Biochemist: The target is a glycosyl transferase family 1 domain-containing protein from Acidobacteriota: MQREIGEIAGAVRFAAAHVRNLKLTVLGRNSQETEAEFLKQLHGAPVEIQVLGLLSNEEVVRTMSDCDVLLFVRGPISTRRSSAIAGIACGLPVIAAEGPETSSLIKDAGVAFYSPQKNGNLGEVLLHVLEDEHYRASLAQRSWIAQQRHFSWNVIAARYAEFLGKTV

The starting minibinder is: GEEELTEEEEVRRTLAFRRRRRAERGRLAILVAEGIFTKSGDEEEEQRGLREFIPKARPYNLRKIRE

Predicted complex (target, then binder):
């Protein structure tokens, strides 16, 4: 948790030096516990911070629809990373690390991979997504198409649910 | 029987809707989210929540762009 907060705050501070009017929105089970550390590490940065806690699904859809990019820094992205997949389902660009379980479905979605040795560190990738409206829109388009393939993520979930139903 | 919009047209309208809302707010929002479908942190509950979430994500935006 602390390492991830530091990584996020560092990237956001870097981007805020180049892009005006930024907001950091924090969702989830323990997000309210992270607020003090985000405020500390972003002290003096021109970034509005909004911590919302645990929201209903309807509220999550509205909140994600009002955001421009999701940062996923809790290890490599895979279909088991619920917040990253939810972001794709809402048509968001997602910044994440690639790993052995990163499927082709995810690679075709609007994911910008960060890698200090290859694609740039988190801050550099974030800045690129924020600065380049066309690139950002293309990532959003890819995520939206991935969602629209008759709920391609829903097809995966439905197969899993059907299997479990038949074994019960 | 599909009704009307192609995938490309739906994408175009959705992106236009988001661009308008962003222009109205005058800012870019960065999202961080973790553990969004369960209080307990149980992985199975989180995955169940994700499965229930996915079908709801698209209809909200489609209603907004069609009206």
């Amino acid at each position: 948790m602390q390492r991830e907060i530091g990584e996020i705050a560092g990237a956001v501070r870097f981007a805020a030096a180049h892009v005006r009017n930024l907001k950091l929105t924090v969702l989830g089970r323990n997000s309210q516990e992270t607020e003090a550390e985000f405020l500390k590490q972003l002290h003096g940065a021109p970034v509005e911070i909004q911590v919302l806690g645990l929201l209903s699904n309807e509220e999550v859809v509205r909140t994600m629809s009002d955001c421009d990019v999701l940062l996923f820094v809790r290890g490599p992205i895979s279909t088991r990373r619920s917040s990253a997949i939810a972001g794709i389902a809402c048509g968001l660009p997602v910044i994440a690390a690639e790993g052995p379980e990163t499927s082709s479905l995810i690679k075709d979605a609007g994911v910008a991979f960060y890698s200090p040795q290859k694609n740039g560190n988190l801050g550099e990738v974030l800045l690129h997504v924020l600065e380049d409206e066309h690139y950002r829109a293309s990532l959003a388009q890819r995520s939206w198409i991935a969602q629209q393939r008759h709920f391609s993520w829903n097809v995966i979930a439905a197969r899993y649910a059907e299997f479990l139903g038949k074994t019960v | 029987g599909e009704e009307e919009l192609t995938e490309e047209e739906e994408v175009r309208r959705t992106l236009a809707f988001r661009r308008r809302r962003r222009a109205e707010r005058g800012r870019l929002a960065i999202l961080v989210a973790e553990g969004i479908f369960t209080k307990s942190g149980d992985e199975e509950e989180e995955q169940r929540g994700l499965r229930e979430f996915i079908p709801k994500a698209r209809p909200y935006n489609l209603r907004k762009i069609r009206e």

Structural biologist: All structures and effects discussed here come from a computational model and remain unverified by experiment.

Biochemist: Could T14->L, I30->V and Q47->E cost the binder some of its grip on the target?

Structural biologist: No, the predicted grip tightens, making this the baseline. On the binder's first helix, L14 offers target W144 a greasier partner than threonine. On its strand, V30 loses target V12 but keeps its other hydrophobic neighbours and its backbone hydrogen bonds. On its second helix, E47 gives up a hydrogen bond to the backbone of target R80. No single change can take the credit.

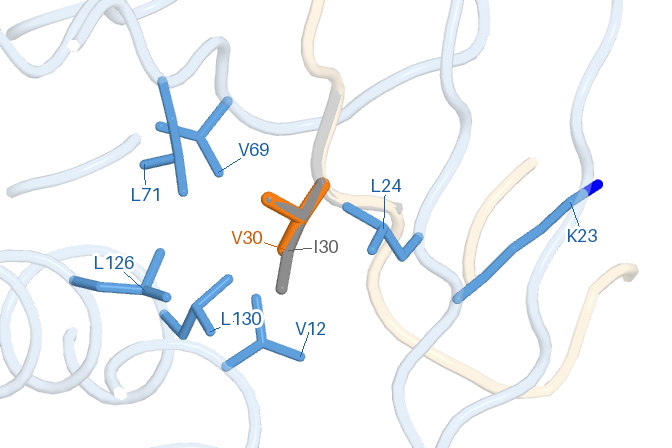
I30->V near target L24, V69 and L71, with the old side chain gray, the new one orange and target residues blue. Here and below, any dashes link polar atoms that lie close in one sampled model; the description keeps to bonds found in a majority of the models.

Biochemist: Is the variant with E10->M and R25->S a weaker or stronger partner?

Structural biologist: Weaker, the model suggests. Both changes lie on the first helix. Methionine still touches target W144 but loses glutamate's hydrogen bond to it, while serine gives up arginine's salt bridges to target D66 and D68. Either loss could matter, so we keep the baseline.

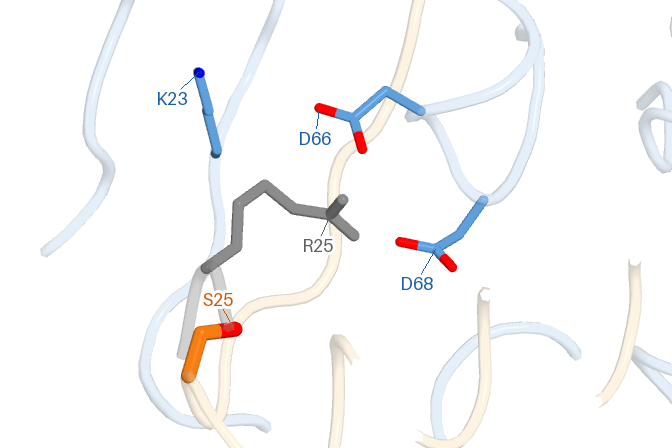
R25->S beside target K23, D66 and D68.

Biochemist: What verdict would you give R18->K with R27->S?

Structural biologist: Neutral; predicted binding is flat, and neither is kept. Lysine retains hydrogen bonds to the backbone of target S65 and C67, though not C90 and G91. In the loop before the binder's strand, S27 loses the salt bridge to target E48. Those lost contacts seem dispensable here.

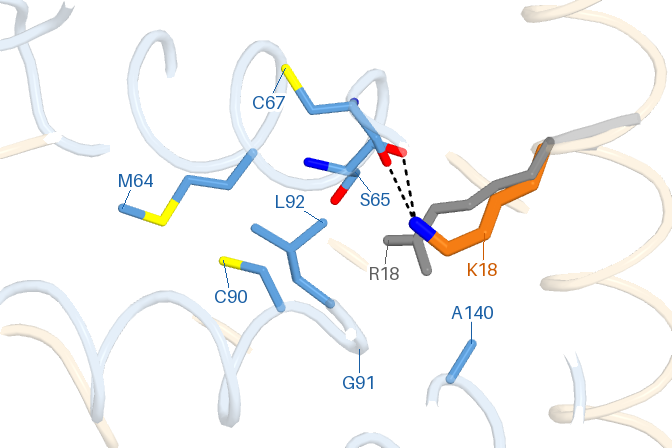
R18->K among target S65, C67, C90 and G91.

Biochemist: Do E34->D and N61->L push affinity up or down?

Structural biologist: Up, by prediction, and both enter the baseline. At the strand's end, D34 preserves the salt bridge to target R74. On the second helix, L61 trades a hydrogen bond to target S65 for nonpolar contact with target C90, while still touching W144. Leucine plausibly suits that hydrophobic patch, though this variant cannot separate the two changes.

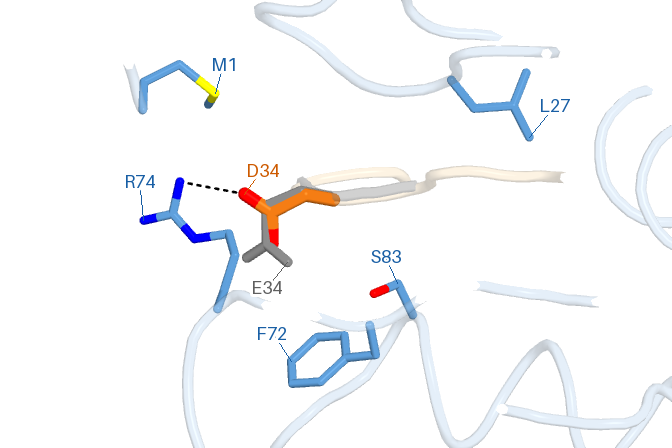
E34->D near target L27 and R74.

Biochemist: How should L14->F with E47->Q rank against the baseline?

Structural biologist: Above it in predicted binding, so both carry forward. Leucine reached only target W144, whereas the broader phenylalanine ring also covers G91 and A140. Restoring the binder's Q47 recovers the hydrogen bond to the backbone of target R80. Both could contribute.

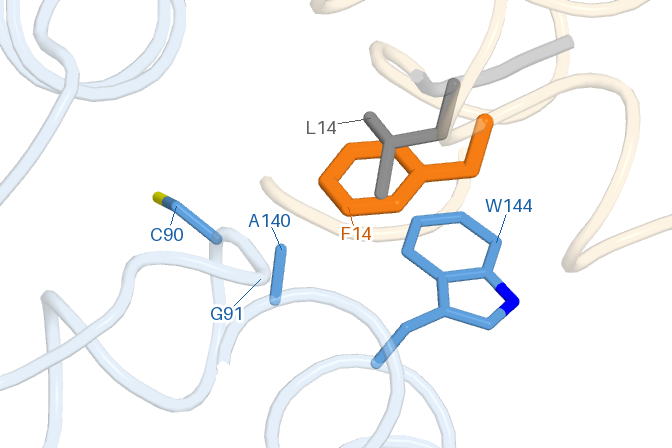
L14->F against target G91, A140 and W144.

Biochemist: What would you expect V11->L, A33->P and Y60->F to do to binding strength, if anything?

Structural biologist: Probably weaken it greatly, so all are dropped. The binder's A33 touched target L27 and made a backbone hydrogen bond to target S83. Proline loses that bond, and with no amide hydrogen it generally suits strands poorly. On the helices, L11 swaps target I145 for W144, and F60 swaps target R62 for E58. I suspect the proline, but it isn't isolated.

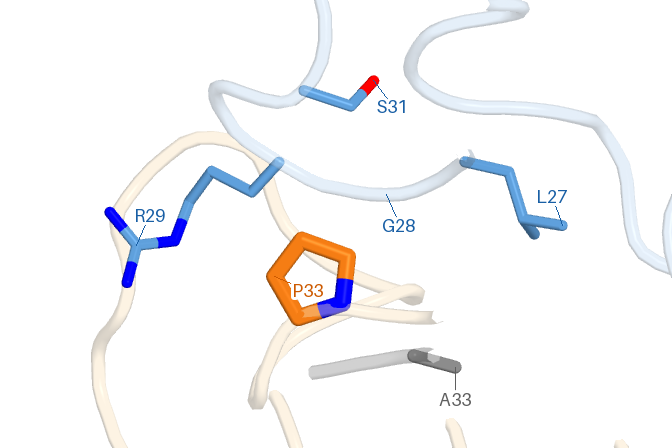
A33->P near target L27 and S31, with the old binder superimposed on the new pose.

Biochemist: Could G26->Q, A29->D and I36->H loosen the binder's grip?

Structural biologist: Yes, the modelled grip loosens, and the baseline stands. Q26 adds a backbone hydrogen bond to target N21, but D29 puts a negative charge on the strand beside target D68, where repulsion is likely. In the following loop, the more polar H36 touches target V60 instead of L27.

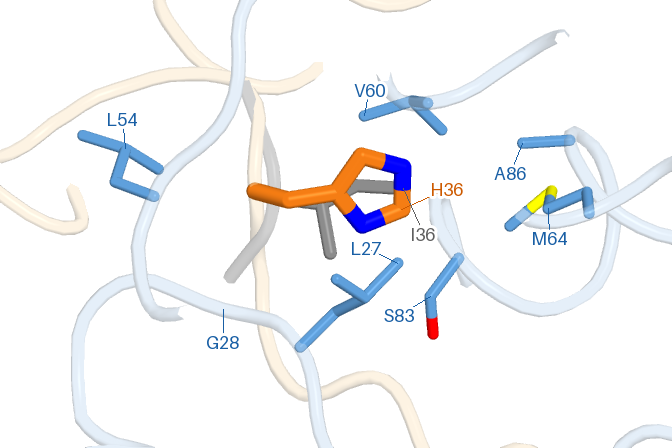
I36->H among target L27, V60 and S83.

Biochemist: Do E10->I, F14->V and G41->W make a weaker or stronger partner?

Structural biologist: Much weaker, according to the predictions, so none stays. I10 cannot hydrogen-bond to target W144, and the small V14 loses target G91 and A140. The binder's W41, in a loop, gains contact with target R29, but that apparently cannot offset the thinner interface along the first helix.

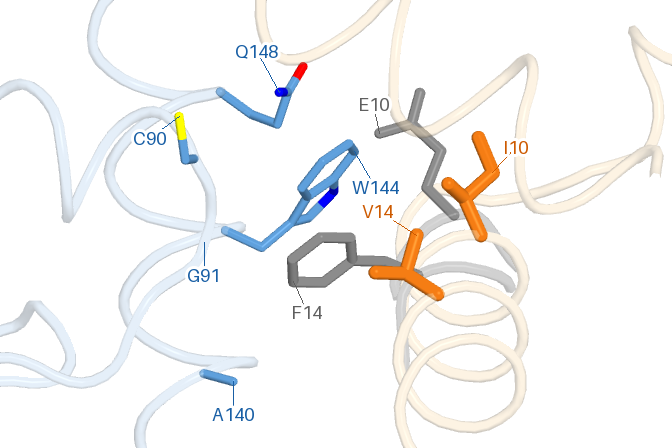
F14->V and E10->I near target G91, A140 and W144.

Biochemist: What is your verdict on V30->G with P55->E?

Structural biologist: Neutral; computed binding is about the same, and the baseline holds. Glycine keeps the backbone hydrogen bonds to target K23 and T25 but abandons a hydrophobic cluster including L24, V69 and L71. On the second helix, E55 newly touches target W153. The contacts don't explain why losing so much packing is tolerated.

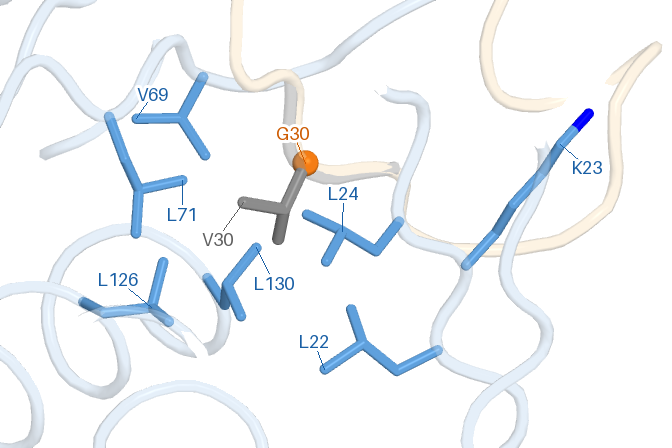
V30->G amid target L24, V69, L71, L126 and L130.

Biochemist: Which way do G35->Q, I36->V and F37->Y push affinity?

Structural biologist: Down, in the model, so this binder loop stays as it was. Q35 keeps the backbone bond to target R29, but V36 shifts from target L27 to V60, and Y37 leaves target S82 and A86 for N57. The shorter side chain and added hydroxyl may seat the loop less well.

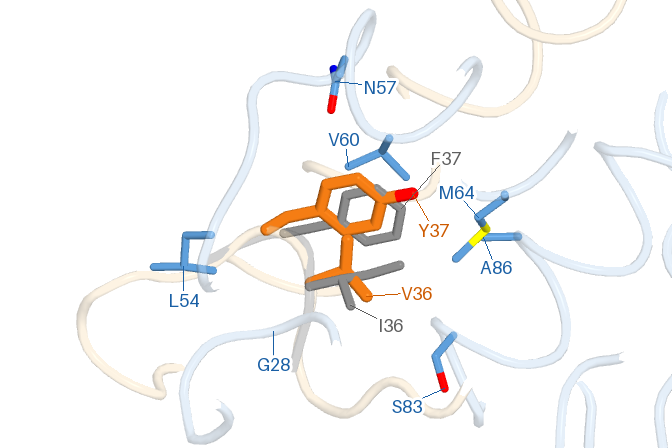
I36->V and F37->Y near target N57, V60, S83 and A86.

Biochemist: Where does G35->L with L50->V rank against the baseline?

Structural biologist: Level with it in predicted binding, so neither is adopted. L35 maintains the backbone bond to target R29. On the second helix, the shorter V50 keeps target S82 but loses I85 and A86. The binder's I36 also loses target L27, and F37 loses target S82, so those losses alone may not explain the previous variant.

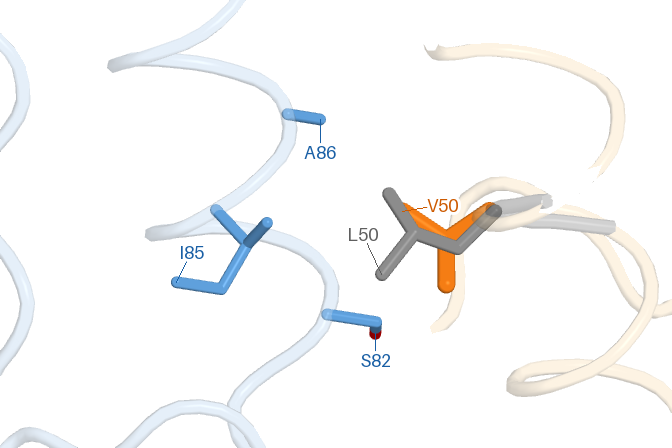
L50->V beside target S82, I85 and A86.

Biochemist: What should I54->M with P55->A do to binding strength?

Structural biologist: Probably nothing, and the baseline is unchanged. Isoleucine touched target F151, and the longer, flexible methionine also reaches I85 and A89. Like the proline it replaces, A55 hardly meets the target. Extra contact brings no evident gain here.

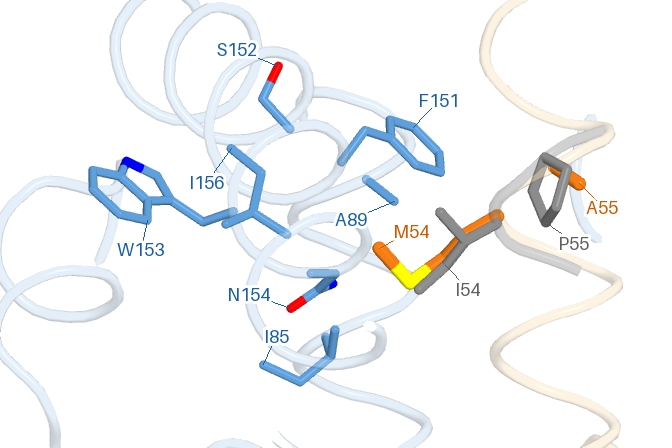
I54->M and P55->A near target I85, A89 and F151.

Biochemist: Could F14->W, I36->L and P55->V cost the binder any grip?

Structural biologist: No, the predicted grip stays as before, as does the baseline. Tryptophan still covers target G91 and W144, exchanges A140 for S65, and hydrogen-bonds to the backbone of G91. L36 keeps isoleucine's contacts with target L27 and S83, while V55 picks up target W153. Either large aromatic seems acceptable at binder position 14.

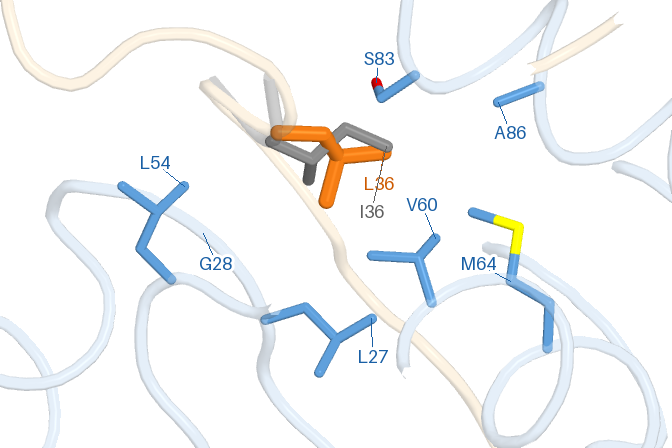
I36->L beside target L27 and S83.

Biochemist: Is the variant with A33->L and Q47->E a weaker or stronger partner?

Structural biologist: Weaker by prediction, so both are set aside. Leucine reaches target M64 and L70 but, like proline, loses the backbone hydrogen bond to target S83, perhaps because space is tight. E47 again forfeits the bond to target R80. Since E47 also appeared in an improved variant, I suspect position 33 more.

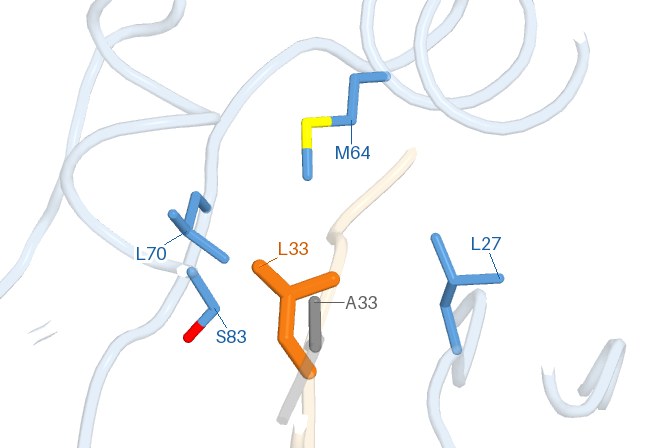
A33->L among target L27, M64, L70 and S83.

Biochemist: How would you judge R22->E with D34->E?

Structural biologist: Neutral; modelled binding is flat, and neither is kept. On the first helix, E22 replaces likely repulsion from target R136 with a salt bridge, but now sits near target D68, so the effects may cancel. E34 pairs with target R74 just as aspartate does, hinting that the binder's L61 drove the earlier gain.

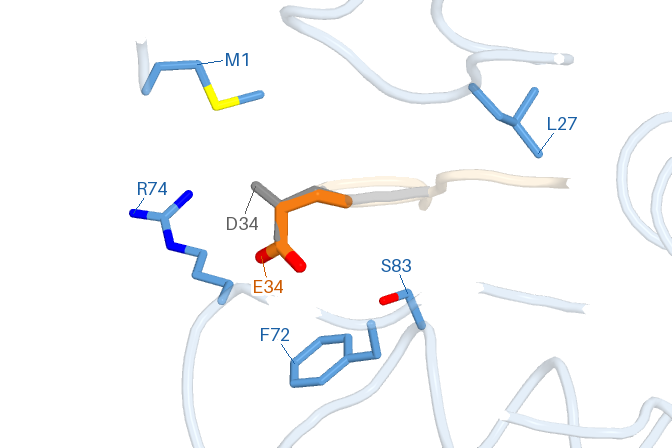
D34->E near target L27 and R74.

Biochemist: Do E7->I and F14->E move affinity up or down?

Structural biologist: Sharply down, the model predicts, and both are discarded. Early in the first helix, I7 loses the salt bridge to target R149. E14 loses target G91 and A140, as valine did, and puts a charge against W144, on a surface that seems to prefer an aromatic ring.

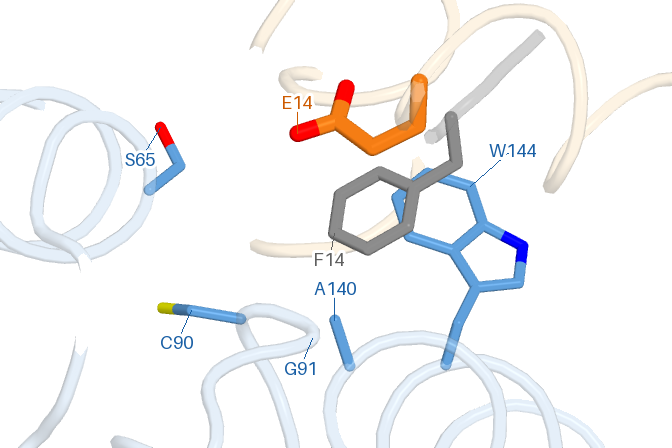
F14->E near target G91, A140 and W144.

Biochemist: Which design is best overall?

Structural biologist: The one carrying T14->F, I30->V, E34->D and N61->L, which is predicted to bind far better than the start: GEEELTEEEEVRRFLAFRRRRRAERGRLAVLVADGIFTKSGDEEEEQRGLREFIPKARPYLLRKIRE

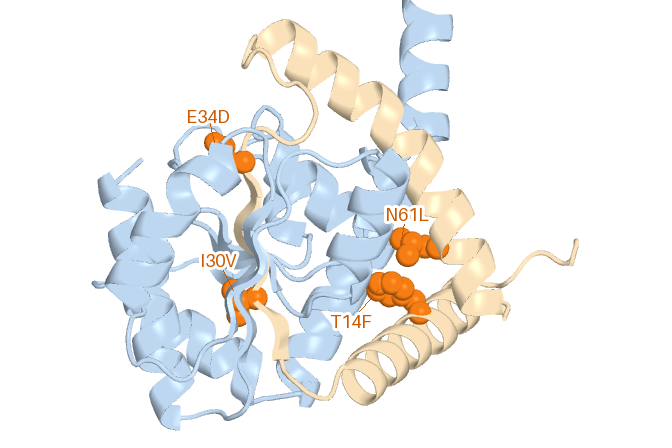
The whole final complex, with the target pale blue, the binder pale orange and side chains that differ from the start as orange spheres.

Biochemist: What does this target want from a binder?

Structural biologist: The predictions favor a central strand, binder residues 28 to 34, that hydrogen-bonds to two target strands, with helices covering the neighbouring surface. Along that strand, they favor hydrophobic L28, L31 and V32, alanine at 29 and 33, and either acid at 34 facing target R74. Position 30 appears tolerant of smaller side chains.

Around target W144, they favor a large aromatic at binder position 14, leucine at 61 and a hydrogen-bonding glutamate at 10. The binder's E7 complements target R149, and its R25 complements target D66 and D68. Isoleucine or leucine fits binder position 36, with F37 and F53 supplying further hydrophobic contact.

The weaker predictions argue against a small or charged residue at binder position 14, proline or bulk at 33, an acid at 29, and removing those salt bridges. Because the changes came in groups, each of these preferences remains an inference.